Scientist: A serine flanked by an aspartate and a methionine marks this site on the target, the Carrier domain-containing protein from Caenispirillum salinarum.

The target sequence is: MTTTAATDLRAAVIDELRALTPETDPADIPEDADIREALDFDSMDVLNFVTGLSKRLNVDIPERDVPEVLTIAGAVAYLTEASG

The starting minibinder is: SPELEERLRKLSDRELDRRFWRLIDRLRDLDRRARAADGAERERIEREISEVMRQIYAIADERRERRRAAAQ

Structure prediction before any mutation:
């Protein structure tokens, strides 16, 4: 159950990042890399990412939780907890 | 607050971005301290958290306003 759910969440995270970065494939960065550095994201890119995830997955991600979703692994872990 | 909005309007996109991340860092610290506090101390920290959140929202609104204006 958690393995399949985590794989689906990872795909969703990658898809939302991909929509915001046409030059770098997010699937190619380490899961623990800071997306701000690895994808050259500013605060608006991160906010758009969070908004995209929230709409796609029907999950609230308040601004205070933004630091937890600054890596692919962190975002997957956060969404796993929010979906459970 | 109208005064906050006016100050933010004078900042560049880069300055707004830097301030946003500084506020996020402060929020993480305040959350940690609130979890360790109780009574009046916790209430004081929670009020400061609310003020920080208000500023974060104001920065986000200003950035969205600029993006919308640039698209016209």

How does the binder meet that serine?

Colleague: All the structures and binding effects here are computed, and none is measured. Target S43 forms hydrogen bonds with D17 on the binder's second helix and R63 on its third. The same two helices reach across to target E63, R64 and P67. Each trial alters the binder and is compared with the baseline, the best design so far.

Scientist: The first trial is D17Y+A60F. Besides bonding to target S43, D17 lies against the like-charged target D42, while A60 only grazes target L47. What happens?

Colleague: The predicted effect is strongly negative, and the binder can no longer be placed reliably. Losing the serine hydrogen bonds may outweigh any relief from charge repulsion, or the rings may crowd the interface. Neither substitution is isolated.

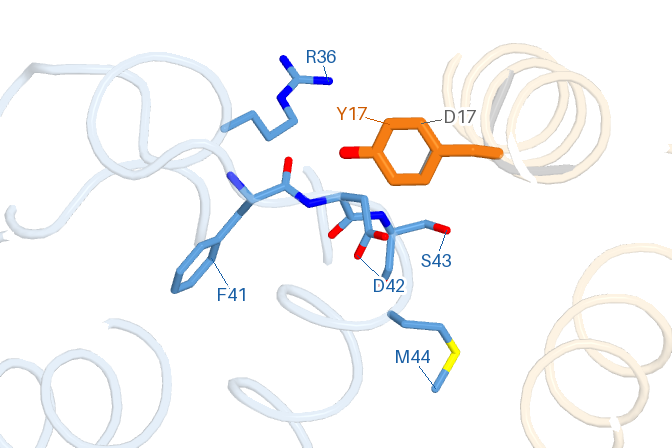
D17Y laid onto the earlier pose, with the old side chain gray, the new one orange and target residues, including D42 and S43, blue. Dashes in these pictures mark polar contacts in a single prediction; only those that persist from model to model count as bonds in the text.

Scientist: What about I24Y+I56V? I24 on the second helix rests on target P67, and I56 on the third meets target E63.

Colleague: That has a large negative predicted effect, so the starting design stays. With the docking uncertain, I can only suggest that tyrosine is too bulky beside the proline, or that the shorter valine leaves a gap.

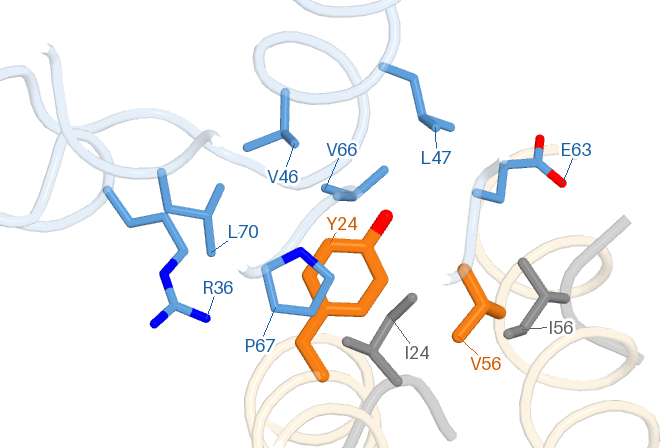
I24Y+I56V with target residues including E63, V66 and P67.

Scientist: F20, on the second helix, lies against target S43 and L47. How does F20V fare?

Colleague: It comes out sharply negative in the prediction, with no dependable bound arrangement. Valine is still hydrophobic, but probably lacks the reach and broad surface of the ring. It is also less favorable in a helix.

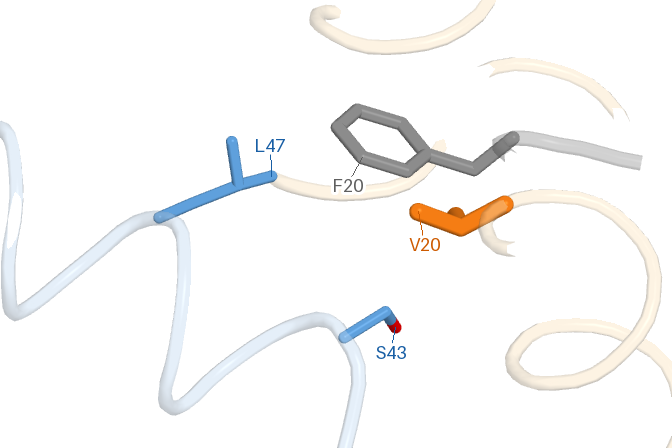
F20V beside target S43 and L47.

Scientist: M53 on the third helix only brushes target E63 and R64. What does M53L do?

Colleague: The predicted effect is strongly positive, and this becomes the baseline. L53 settles against both residues. Binder E46 gains a salt bridge to target R64 and binder I49 packs against it too, although binder W21 loses target L70. Charged side chains have nonpolar stems, and leucine may support those better than flexible methionine does.

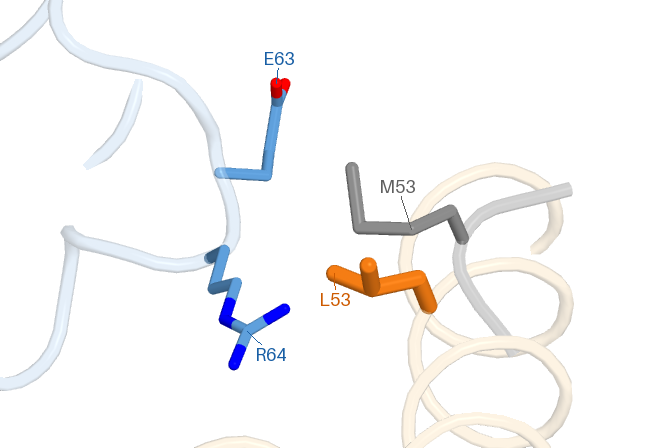
M53L beside target E63 and R64.

Scientist: So I49 now leans on target R64. What comes of I49Y?

Colleague: The predicted effect is neutral, and isoleucine stays. Tyrosine keeps the packing and adds a hydrogen bond to the arginine, while contacts shift around binder D17, W21 and I24. An extra bond may bring little where water competes for it.

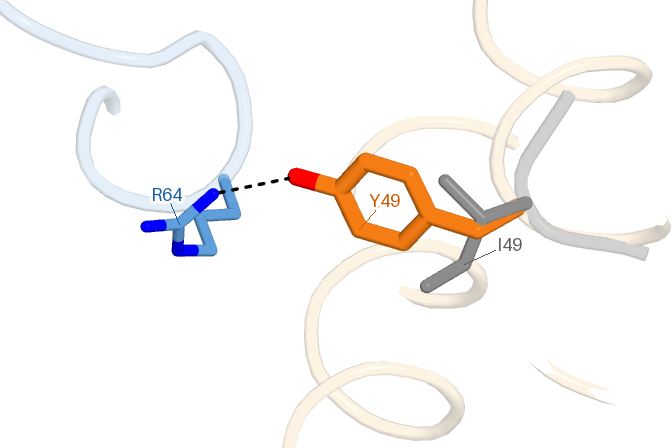
I49Y near target R64, with the old binder laid onto the new pose.

Scientist: In W21N+R64A, the tryptophan on the second helix covers target R36, D42, S43 and V46. The binder's own R64, on the third, touches target M44. What is the result?

Colleague: A large positive predicted effect, so both substitutions join M53L in the baseline. N21 makes a backbone hydrogen bond with target R36, and A64 hardly reaches M44. Binder F20 gains target V46, while binder R63 loses its bond to target S43. Removing bulk may let the helices seat better, though the credit can't be divided between the two.

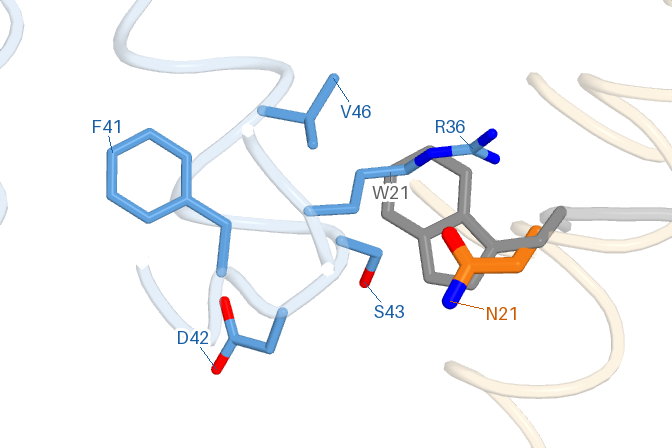
W21N among target R36, D42, S43 and V46.

Scientist: Next is R28E+A60S. R28, on the second helix, rests on target P67 and bonds to its backbone, but sits near the positive target R36. A60 still skims target L47.

Colleague: Here the prediction is heavily negative, and it yields no trustworthy complex. Glutamate looks complementary to R36, yet its side chain cannot donate the hydrogen bond that arginine does. That loss could be responsible, as could a polar serine beside a leucine.

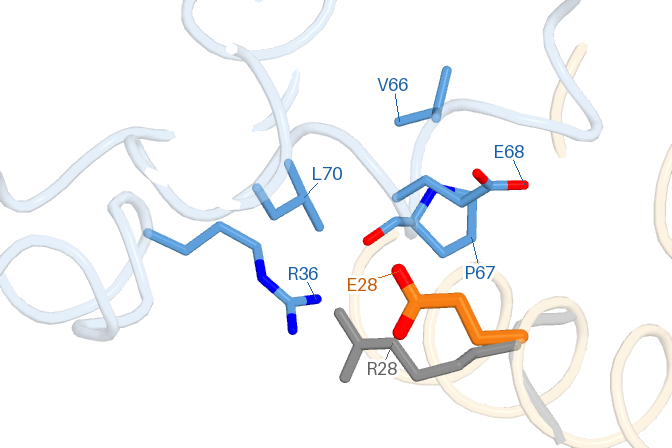
R28E laid onto the earlier pose, near target R36, P67 and E68.

Scientist: And F20V+R63M? F20 now contacts target S43, V46 and L47, while R63 forms a salt bridge with target D42 and lies along target M44.

Colleague: The predicted effect is strongly negative. M63 retains the M44 contact without the salt bridge, and V20 scarcely reaches S43. Binder N21 and I24 lose contacts too, although binder R28 gains a salt bridge to target D34. Since F20V is damaging alone, the cost of R63M is unclear.

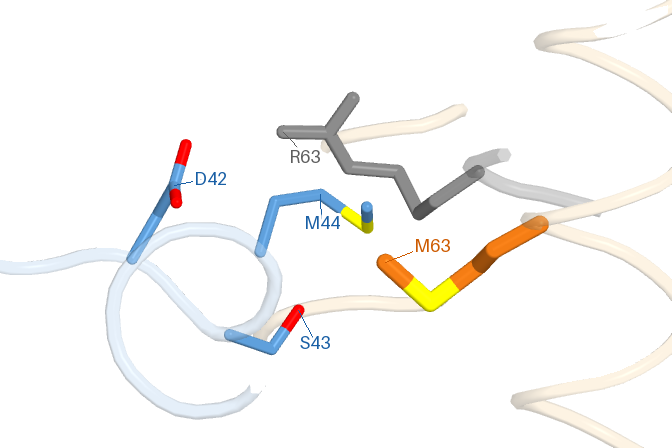
R63M beside target D42, S43 and M44.

Scientist: L27E+L53F replaces two leucines. L27 on the second helix touches target R64 and P67, and L53 touches target E63 and R64. How does that go?

Colleague: The pair has a large negative predicted effect and leaves the binding geometry unresolved. Both leucines seem to cradle the target arginine, an arrangement that either a new charge or a larger ring could upset.

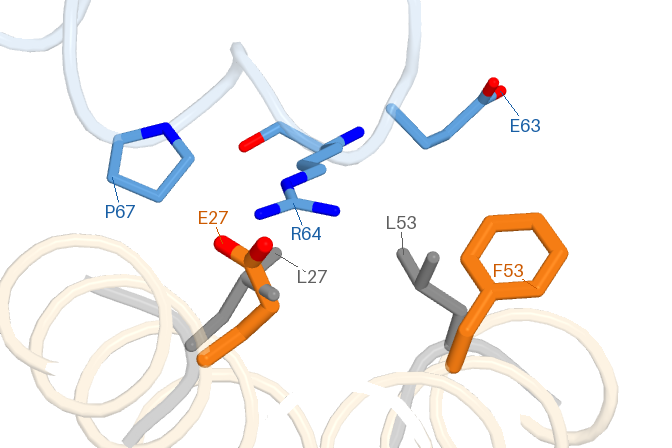
L27E+L53F laid onto the earlier pose, with target E63, R64 and P67.

Scientist: Then there is D31N+A60L. D31, on the second helix, has a salt bridge to target R64 but is close to the acidic target E68. A60 has just its faint contact with target L47.

Colleague: The predicted effect is positive, and both are carried forward. N31 hydrogen-bonds to the side chain and backbone of target R64, and L60 fits against target S43 and M44. Binder R67 gains a salt bridge to target D42, while binder F20 loses L47. The gain may come from less repulsion, fuller packing or both.

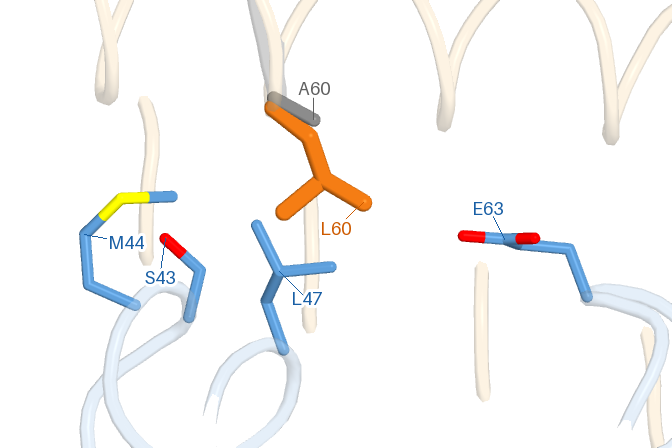
A60L among target S43, M44, L47 and E63.

Scientist: Y57 on the third helix lies against target E63. Does Y57W change anything?

Colleague: It is essentially neutral in the prediction, so the baseline keeps tyrosine. Tryptophan touches the same glutamate, which suggests that either ring supplies enough surface.

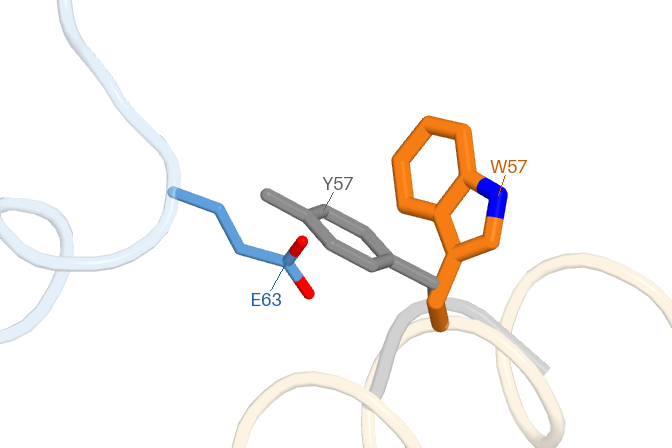
Y57W beside target E63.

Scientist: What of D25W+I49Q? D25 on the second helix pairs with the charge of target R36, and I49 leans on target R64.

Colleague: The effect is predicted to be strongly negative, with no reliable placement of the binder. Tryptophan cannot replace the salt bridge, and glutamine offers less nonpolar surface. Because position 49 tolerates tyrosine, I suspect D25W, but this trial doesn't separate them.

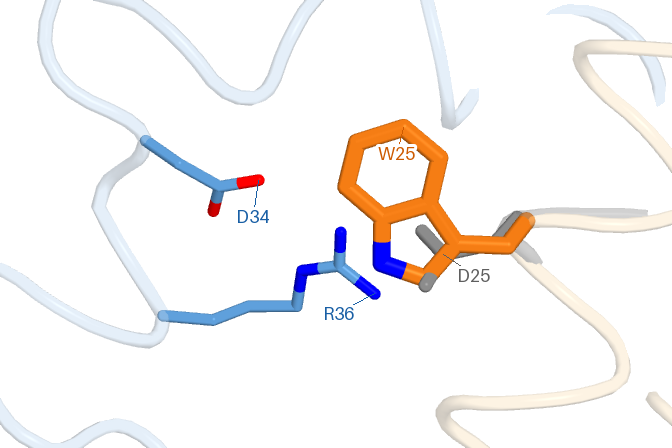
D25W laid onto the earlier pose, near target D34 and R36.

Scientist: How about L27H alone, at the leucine that spans target R64 and P67?

Colleague: Its predicted effect is large and negative. Histidine keeps only the proline contact, and binder N31 loses its bond to the backbone of target R64. Packing also rearranges around binder I24, R28 and L53. A flat, polar ring apparently fills this space less well than leucine.

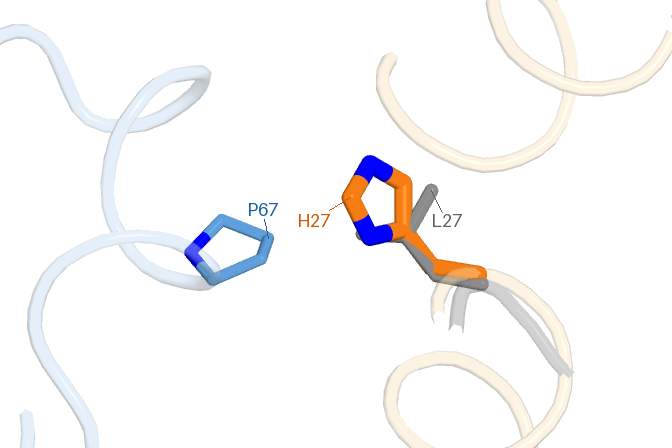
L27H near target P67, with the old binder laid onto the new pose.

Scientist: N31D+R63Q alters the asparagine that bonds to target R64 and the arginine that meets target D42 and M44. Where does that land?

Colleague: Far on the negative side, by prediction. D31 recovers its salt bridge, along with its unfavorable closeness to target E68. Q63 keeps M44 and bonds to target S43 but gives up the D42 salt bridge, and binder L60 loses S43. Both substitutions make the binder more negative near target acids, which may explain the drop.

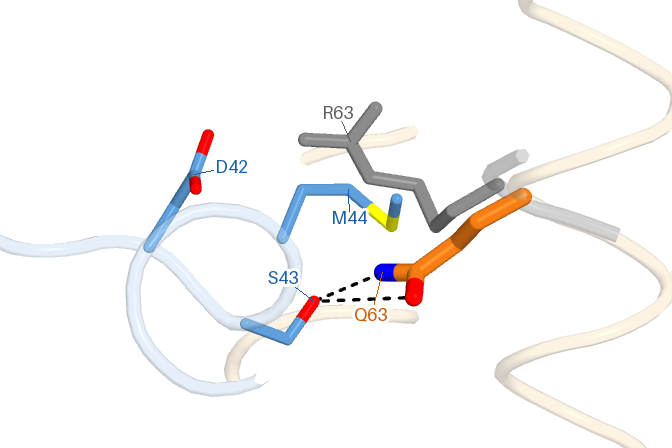
R63Q beside target D42, S43 and M44.

Scientist: And N31W by itself? The asparagine bonds to both the backbone and the side chain of target R64.

Colleague: A strongly negative effect is predicted. Tryptophan keeps the backbone bond but trades the other for packing, and binder I49 loses touch with the arginine. The large ring probably disturbs how that residue nestles between the helices.

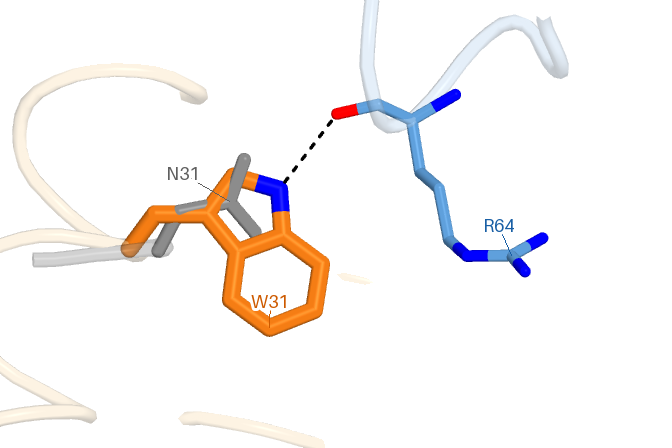
N31W beside target R64.

Scientist: In L27E+R28Y, both original residues rest on target P67. L27 also meets target R64, and R28 is near the like-charged target R36. What follows?

Colleague: The predicted effect is very negative. The new side chains keep the same packing partners and the repulsion disappears, so the contacts don't explain it. One possibility is the cost of shielding glutamate from water, which would fit the poor showing of every polar replacement at position 27.

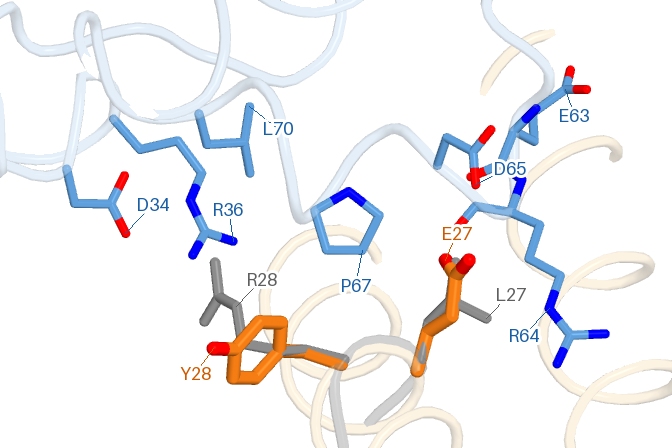
L27E+R28Y with target residues including R36, R64 and P67.

Scientist: I24 sits against target V66 and P67. What does trimming it with I24V do?

Colleague: The prediction is about neutral, and the baseline is unchanged. Valine holds on to P67 and lets go of V66, so the latter contact seems dispensable here.

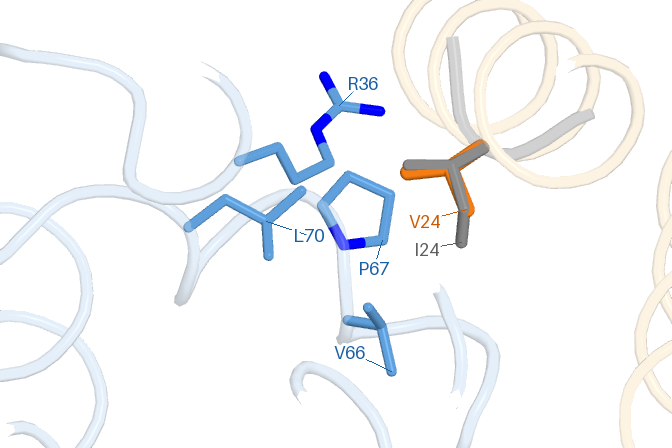
I24V among target R36, V66, P67 and L70.

Scientist: Consider R28K+N31Y. R28 lies on target P67 near target R36, and N31 has its hydrogen bonds to target R64.

Colleague: Together they have a large negative predicted effect. Lysine keeps both the packing and the repulsion, while tyrosine retains only the backbone bond. Binder L27, E46 and I49 all lose their contacts with target R64. The resemblance to N31W points toward the ring, although lysine may contribute.

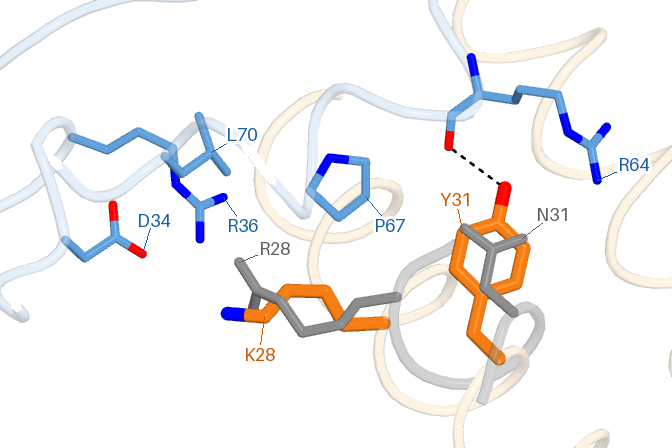
R28K+N31Y with target residues including R36, R64 and P67.

Scientist: Which design comes out best overall?

Colleague: The one carrying W21N+D31N+M53L+A60L+R64A. Its predicted effect relative to the start is strongly positive, and its interface is modelled with confidence.

Its sequence is: SPELEERLRKLSDRELDRRFNRLIDRLRDLNRRARAADGAERERIEREISEVLRQIYAILDERAERRRAAAQ

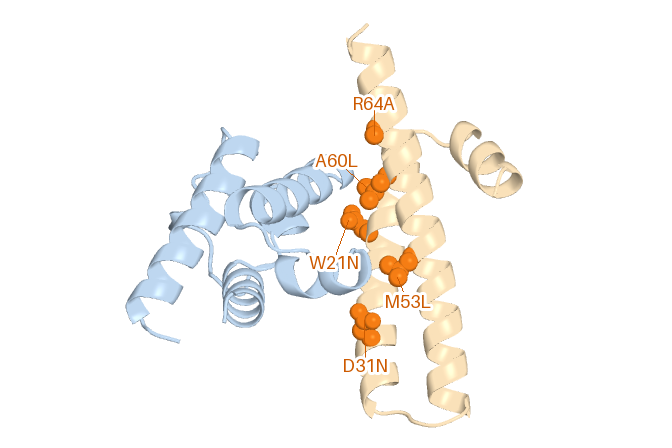
The whole final complex, with the target pale blue, the binder pale orange and side chains that differ from the start as orange spheres.

Scientist: So what does this target want from a binder?

Colleague: The predictions favor a snug surround for target R64: binder leucines at 27 and 53, isoleucine or tyrosine at 49, a salt bridge from E46 and a small, neutral hydrogen-bonding residue at 31. Beside target P67, isoleucine or valine serves at binder position 24, and against target E63, tyrosine or tryptophan serves at 57.

Around target D42, S43 and M44, they favor the binder's F20 ring, hydrogen bonds from D17, leucine at 60 and arginines at 63 and 67. Target R36 is met by binder N21 and D25. Of these, only F20 is tested alone, so the others are less certain.

The predictions argue against shrinking binder F20, putting polar residues at 27 or placing large rings at 31. More tentatively, they favor keeping binder R28 and the salt bridges to target R36 and D42. Throughout, close fit appears to count for more than bulk.